Side-chain recognition between a minibinder and an MmcQ/YjbR family protein

The target was an MmcQ/YjbR family DNA-binding protein from Micrococcales: MATLDDVRRVLADLPGVTEIENGWGALCWRTKAGQIAWVRAANQSDLDQLAELGQAWPDGTVIAVRVASLDERAALIDEDPDVFFTIPHFRSWPSALLVLDRIDPERLEEVLLDGWILRVPKRVSKAWLSEHGFDE

The starting design was an 85-residue helical minibinder: MSEKEIEELMEEIVEELEKRPELAEKFLERMKAYLEAMPPSPKRIAAMDVFDRLLDRLEDVGIDVSKVVKRYMEFLRREERQRQQ

Predicted structure:
């Protein structure tokens, strides 16, 4: 079970990352290239659109995370549908939603690092991963 | 208008506002005003969805949408209270 402190622990010291409130007033981690992760609450449009699909917004703390592709989002959801979901609002936007209360901290770290990699120059991410033993 | 056409239009708007971010607040306030003037309907719900998605994309590229979002959320809260009455 992960918490916002786990998100902060993973992201706070990564190169280029800042923790801010975004334009919706939500806690957000981003670089100059864009948002990596942000707290996401359902609005009425989200609830209505999910209801049309026979779905509901899950209980718990939800964050959005940047993913590499819509295919990656689909794979995350297929692998762990209790944790990952999407909404019609995100249809072509390469982000996924996840329920923090349901994800292992180690899995969360993997997803957040993958998102950070997308938001920094390749030379920066390669250097950091090499220094910290993530070469794969 | 198809979903593909909507997505292409949003991408064009984001690109243009990235070039001239000083125009973003005025453009968004005009879209907001149009939505606020529409009667409640499935058409307005669909238009509000497009507006919400555009706001997310603009936030992501670093354009300040906070003033527009604040005013828009005030409108939505007023509408919710009126539905409860």
């Amino acid at each position: 079970m992960a918490t916002l402190d786990d998100v902060r622990r993973v992201l706070a010291d990564l190169p280029g990352v800042t923790e801010i409130e975004n334009g919706w007033g939500a806690l957000c981690w981003r670089t100059k290239a864009g948002q990596i992760a942000w707290v996401r609450a359902a609005n009425q449009s989200d609830l209505d659109q999910l209801a049309e699909l026979g779905q509901a917004w899950p209980d718990g703390t939800v964050i959005a995370v940047r993913v590499a592709s819509l295919d990656e989002r689909a794979a995350l959801i297929d692998e762990d549908p209790d944790v990952f979901f999407t909404i019609p609002h995100f249809r072509s936007w390469p982000s996924a939603l996840l329920v923090l209360d349901r994800i292992d901290p180690e899995r969360l770290e993997e997803v957040l690092l993958d998102g950070w990699i997308l938001r920094v120059p390749k030379r920066v991410s390669k250097a950091w991963l090499s220094e910290h033993g993530f070469d794969e | 208008m198809s979903e593909k056409e909507i997505e292409e239009l949003m991408e064009e708007i984001v690109e243009e506002l990235e070039k001239r971010p000083e125009l973003a607040e005025k453009f968004l306030e005009r879209m907001k005003a149009y939505l606020e003037a529409m009667p409640p309907s499935p058409k307005r719900i669909a238009a509000m969805d497009v507006f919400d998605r555009l706001l997310d994309r603009l936030e992501d590229v670093g354009i300040d949408v906070s003033k527009v979002v604040k005013r828009y959320m005030e409108f939505l809260r007023r509408e919710e209270r009126q539905r409860q009455q």

The site combined exposed aromatic rings with several arginines. Binder helix 3 supplied most of the contacts, running from target Q49, H89 and R91, past W24 and W93, to R30 and R119. Binder helix 1 met the target loop bearing R91 and S92, and helix 4 rested against target W24.

All structures and effects described here were computed by a predictive model, not measured, and real binding may differ. Each variant was made from the current lead, initially the starting design, and compared with it. Mutations were carried forward only when a variant became the lead.

1. The first mutation was D to I at position 60, in helix 3. The aspartate had formed a salt bridge with target R119, lain against W93 and made hydrogen bonds with R30 and Q35. The change left the binder's predicted hold on the target far looser. No reliable bound arrangement emerged, plausibly because isoleucine offered no charge or polar side chain to a basic part of the site.

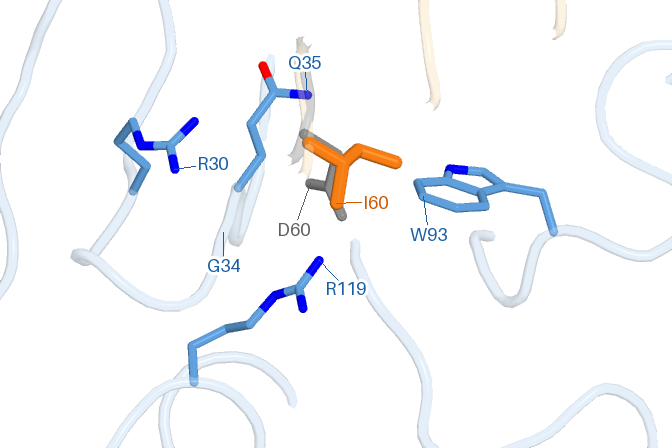
D to I at position 60, overlaid on the earlier pose, with the old side chain gray, the new one orange and target R30, Q35, W93 and R119 blue. Here and below, any dashes link polar atoms that lie close in one sampled model; the text follows the consensus of the predictions, so the two can differ.

2. L to R at position 76 replaced a helix 4 leucine that had no persistent target contact. Bearing this mutation, the binder was predicted to bind more strongly, and it became the current lead. The arginine found no lasting partner either, but binder M73 now met target W24, and binder E80 and Q84 reached target Q44. The benefit may have come indirectly, from the seating of helix 4.

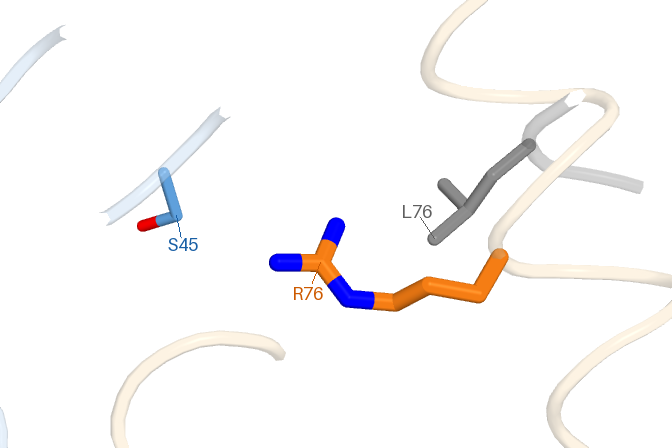
L to R at position 76, shown with target S45.

3. M to Q at position 73 altered the helix 4 residue that now lay against target W24. Once glutamine was introduced, the design became a tighter binder in the model and took over as the current lead. Glutamine kept the contact, and binder D56 gained packing against the same ring. A polar side chain of similar reach may have suited this edge of the interface better.

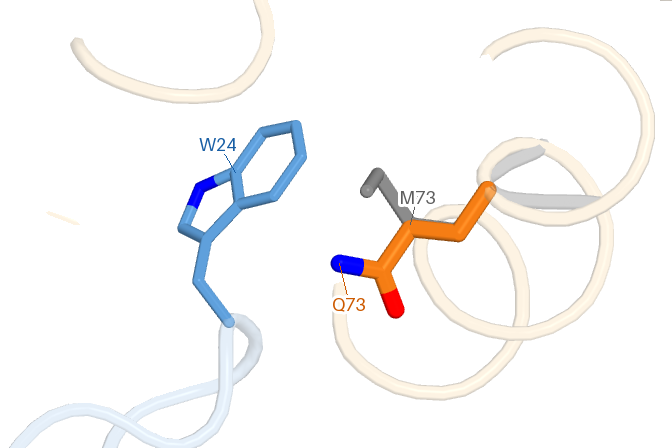
M to Q at position 73, beside target W24.

4. This variant combined R to L at position 57 with V to M at position 69. The arginine, in helix 3, had hydrogen-bonded to the backbone of target F90 and leaned on W93; the valine, in helix 4, had touched target W24. The variant was predicted to bind much worse. Leucine retained only the W93 contact, methionine met target G23 and W24, and binder E59 lost its salt bridge to target R30. Either lost polarity or added bulk could have been responsible.

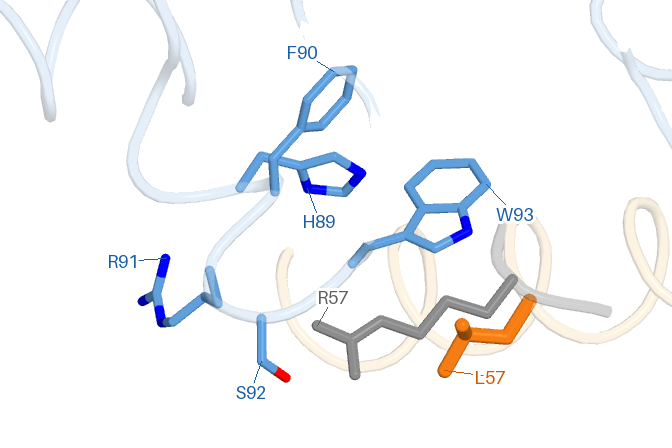
R to L at position 57, with target residues H89 through W93.

5. R to K at position 83, near the end of helix 4, exchanged the side chain that formed a salt bridge with target D48. The model suggested that this hindered recognition of the target. Lysine preserved the bridge, although binder Q73 lost touch with target W24. The local contacts did not explain the decline.

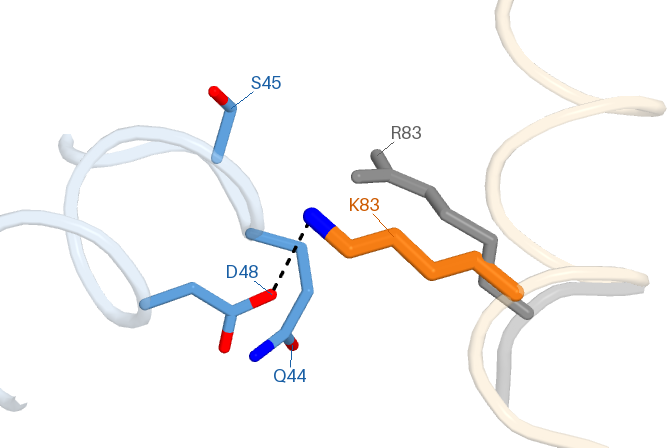
R to K at position 83, with target Q44, S45 and D48.

6. G to Y at position 62 was paired with E to S at position 80. The loop glycine had grazed target R30, A33 and G34, and the helix 4 glutamate had rested on target Q44. The pair left the computed hold much looser. Tyrosine settled against R30, serine scarcely reached Q44, and binder E7 lost contacts with target R91 and the S92 backbone. Replacing a flexible glycine may have strained the loop, but neither mutation was tested alone.

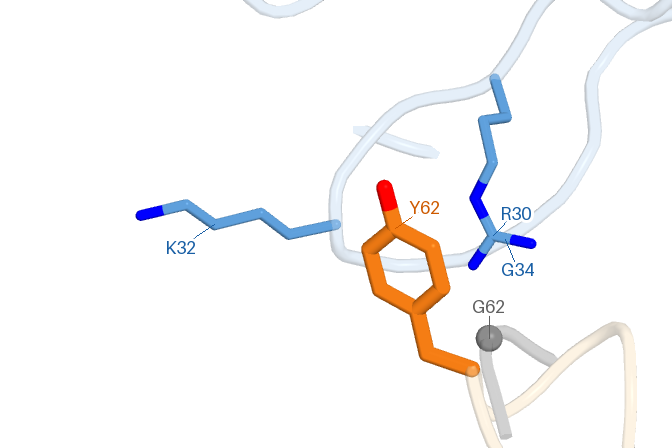
G to Y at position 62, with target R30, K32 and G34.

7. R to D at position 53 reversed a charge in helix 3. The arginine had lain against target H89 and R91, close to the latter's positive charge. With aspartate there, the binder was expected to bind far less strongly. The short side chain reached H89 but not R91, and binder E7 also lost its packing against R91. Arginine's reach apparently outweighed any repulsion, and another acid between binder D49 and D56 may itself have been unfavorable.

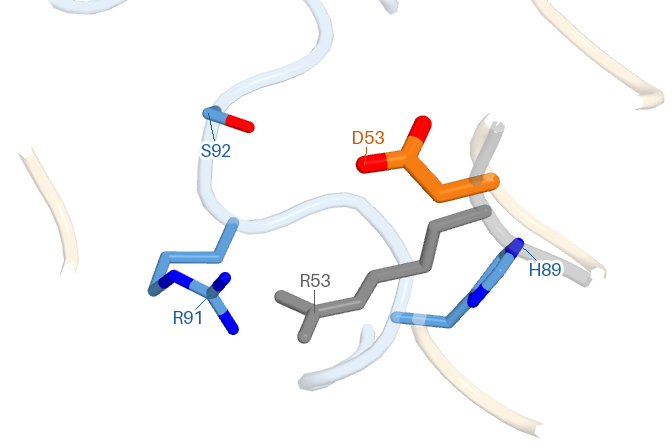
R to D at position 53, with target H89, R91 and S92.

8. E to W at position 3 and Q to H at position 84 altered opposite ends of the binder chain. The glutamate had packed and formed a salt bridge with target R91; the glutamine had hydrogen-bonded to target Q44. Once both were introduced, the design became a weaker binder in the prediction. Each new ring touched the old partner without the polar interaction, and binder D49 also lost its bridge to R91. Poorer charge pairing was a plausible cause, though the mutations were not separated.

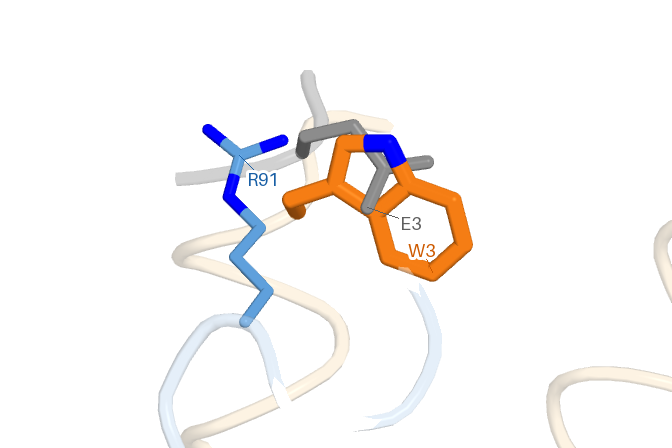
E to W at position 3, beside target R91.

9. D to T at position 49 and E to H at position 59 removed two acids from helix 3. The aspartate had bonded to target Q49 and R91. The glutamate had touched target N22, hydrogen-bonded to the G23 backbone and paired with R30. This variant bound far worse, according to the model. It could not be placed on the target with confidence, perhaps because both arginines had lost an acidic partner; each mutation's share was unknown.

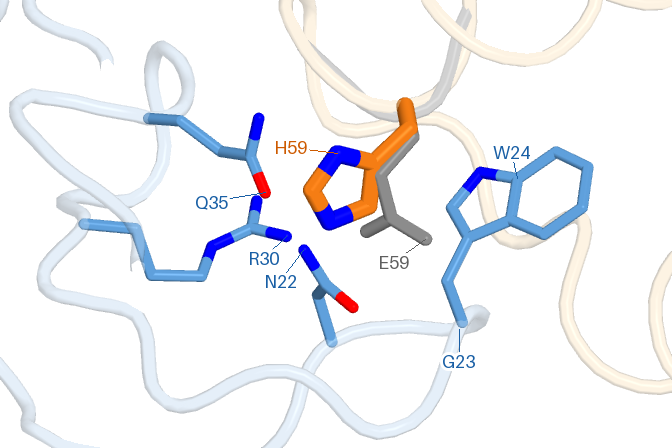
E to H at position 59, overlaid on the earlier pose, with target N22, G23, W24, R30 and Q35.

10. E to F at position 3 removed the helix 1 glutamate paired with target R91, this time as a single mutation. The model suggested that this greatly hindered recognition. Phenylalanine lay against R91 but could form no salt bridge, and the bridge from binder D49 disappeared too, as did hydrogen bonds to the target backbone at F90 and S92. As with tryptophan, a ring seemed a poor substitute for the charge.

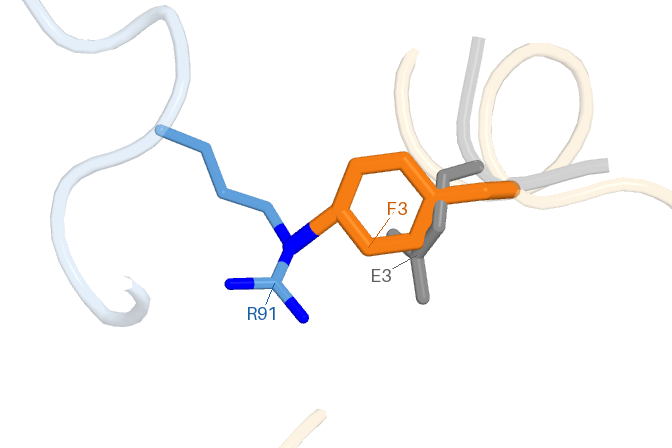
E to F at position 3, beside target R91.

11. E to A at position 3 was combined with R to E at position 53. Both original residues had contacted target R91, and the arginine had also touched target H89. The changes left the predicted hold far looser. Alanine only brushed R91, and the new glutamate met H89 alone. Moving the acid to position 53 thus did not appear to rebuild the lost salt bridge, although neither mutation could be singled out.

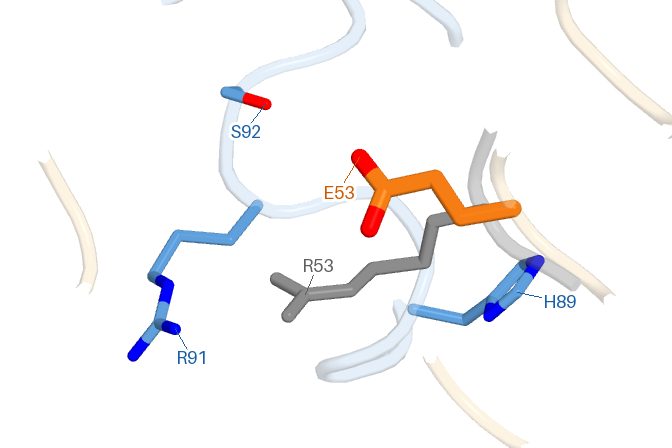
R to E at position 53, with target H89, R91 and S92.

12. E to F at position 7 replaced a helix 1 residue that had rested on target R91 and hydrogen-bonded to the backbone and side chain of S92. Bearing phenylalanine, the binder was predicted to bind less strongly. The ring merely lay against S92, and binder E59 lost its salt bridge to target R30. The exposed target loop probably favored a hydrogen-bond acceptor here.

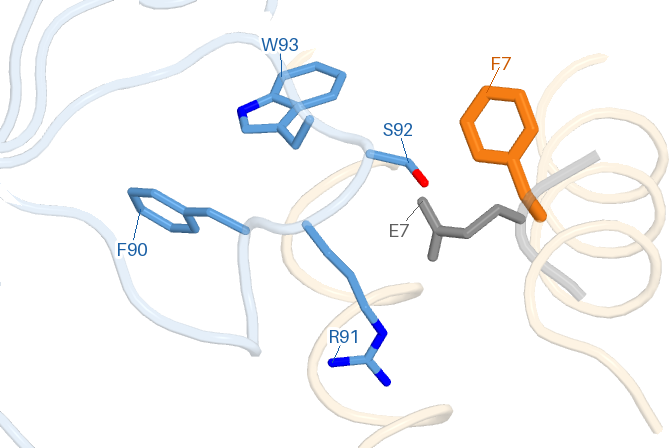
E to F at position 7, with target F90, R91, S92 and W93.

13. R to Q at position 57 shortened the side chain that had spanned target W93 and the F90 backbone. Once this mutation was introduced, the design became a weaker binder in the model. Glutamine made neither contact and only skimmed target S92. Consistent with the earlier leucine variant, the position seemed to need both length and a hydrogen-bond donor at the tip.

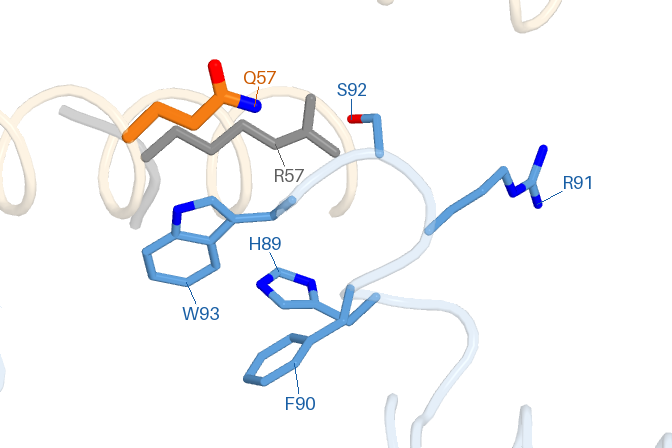
R to Q at position 57, with target residues H89 through W93.

14. D to E at position 49 and V to Y at position 69 enlarged two side chains. The aspartate had engaged target Q49 and R91, and the valine target W24. The variant was expected to bind much worse. Glutamate hydrogen-bonded to target S45 and Q49 but no longer paired with R91, while tyrosine stayed against W24. A displaced charge, an oversized ring or both could have accounted for the result.

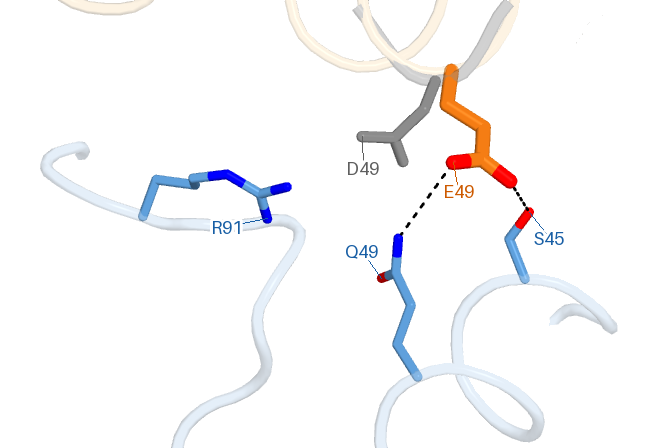
D to E at position 49, with target S45, Q49 and R91.

15. E to R at position 8, in helix 1, accompanied K to L at position 32, in helix 2. Neither original residue had consistently touched the target. The model suggested that the pair enhanced recognition, and this variant became the current lead. The new residues also lacked stable target contacts. Binder Y72 gained packing against target W24 as binder D56 lost it, and binder R83 gave up its bridge to target D48. These shifts did not clearly explain the gain, which may have arisen within the binder's own fold from either mutation.

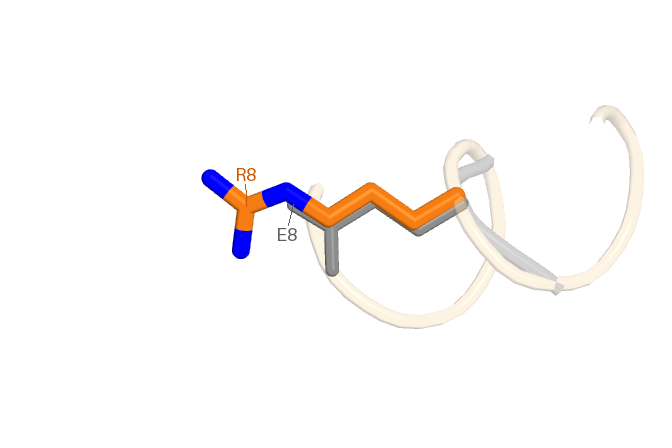
E to R at position 8, with no target residue near enough to be drawn.

16. Q to V at position 73 replaced the glutamine lying against target W24. The mutation left the modelled hold looser than that of the current lead. Valine still touched W24, but binder E7 and R57 lost hydrogen bonds to the target backbone. Since methionine had also fared worse than glutamine, hydrophobic contact alone seemed insufficient here.

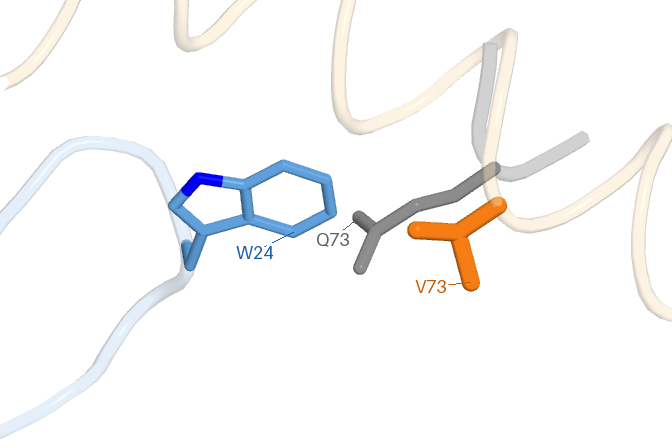
Q to V at position 73, beside target W24.

17. V to F at position 69 changed only the valine that rested on target W24. Bearing this mutation, the binder was predicted to bind far less strongly. The model found no dependable placement for it. Together with the methionine and tyrosine variants, this suggested that the space beside W24 accommodated only a small side chain at this position.

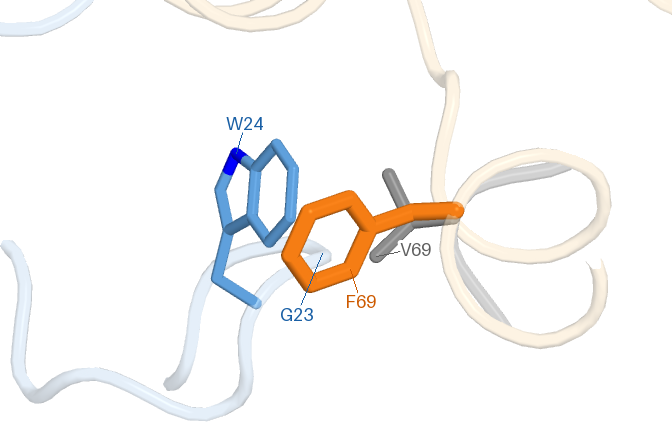
V to F at position 69, overlaid on the earlier pose, with target G23 and W24.

18. E to Q at position 59 removed a charge while nearly preserving shape. The glutamate had contacted target N22 and G23 and formed a salt bridge with R30. Once the amide was introduced, the design became a weaker binder in the prediction. Glutamine kept the N22 and G23 contacts and hydrogen-bonded to target Q35 and, through its own backbone, to R30. These neutral bonds apparently did not make up for the ion pair.

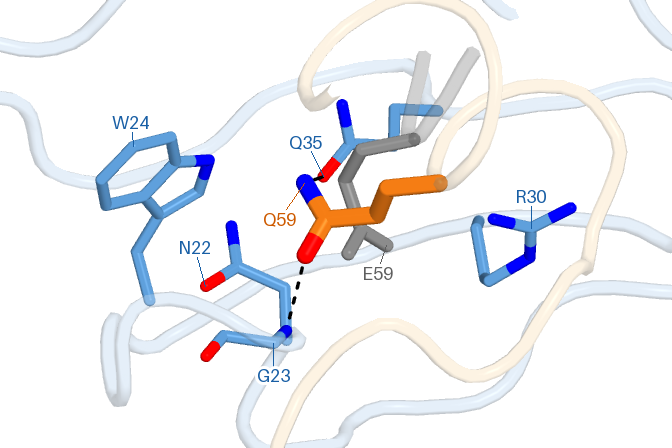
E to Q at position 59, with target N22, G23, W24, R30 and Q35.

19. L to Y at position 55 replaced a helix 3 leucine that had sat against target W24. The variant was computed to bind worse. Tyrosine maintained that contact, but binder D60 lost its packing against target W93. The larger ring may have nudged helix 3 out of position.

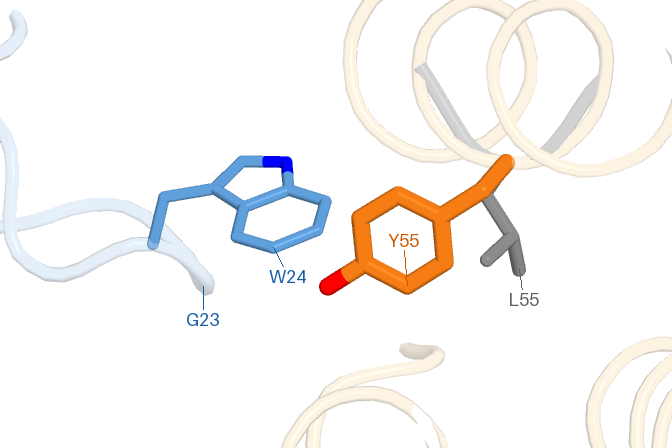
L to Y at position 55, with target G23 and W24.

The best design overall was variant 15, which carried E to R at position 8, K to L at position 32, M to Q at position 73 and L to R at position 76. It was predicted to bind far better than the starting design, and its interface was modelled with confidence.

Its sequence was: MSEKEIERLMEEIVEELEKRPELAEKFLERMLAYLEAMPPSPKRIAAMDVFDRLLDRLEDVGIDVSKVVKRYQEFRRREERQRQQ

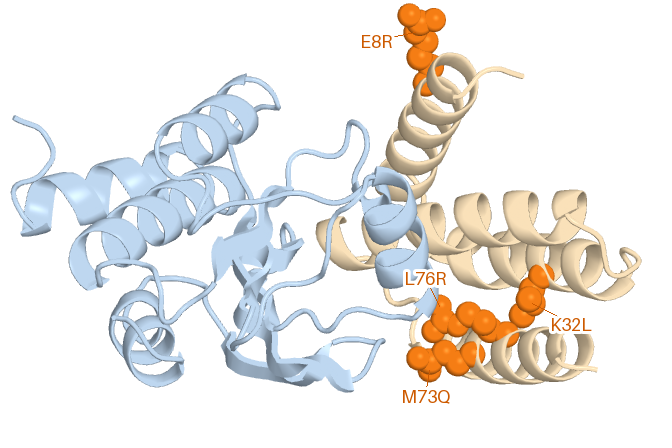
The final complex, with the target pale blue, the binder pale orange and the side chains that differ from the start as orange spheres.

For this target, the predictions favored binder acids placed precisely against the target's arginines: E3 and D49 at target R91, E59 at target R30, and D60 at target R119. Binder D60 also bonded to target Q35 and W93. Binder E7 supplied hydrogen bonds to target S92, and binder D56, which was never varied, supplied them to target W24 and H89. Long arginine side chains were preferred at binder positions 53 and 57, where they lay along the target segment from H89 to W93, despite the nearby like charge.

Around target W24, the predictions favored leucine at binder position 55, a small valine at 69 and a polar glutamine at 73, with binder Y72 completing the cluster. They disfavored added bulk at 55 or 69, loss of the interface acids, and shorter or acidic replacements for the arginines at 53 and 57. Nothing supported replacing the binder's loop glycine at 62, and arginine was preferred to lysine at 83. The predicted gains came from the margin of the interface and from positions outside it, with the central charged residues left in place.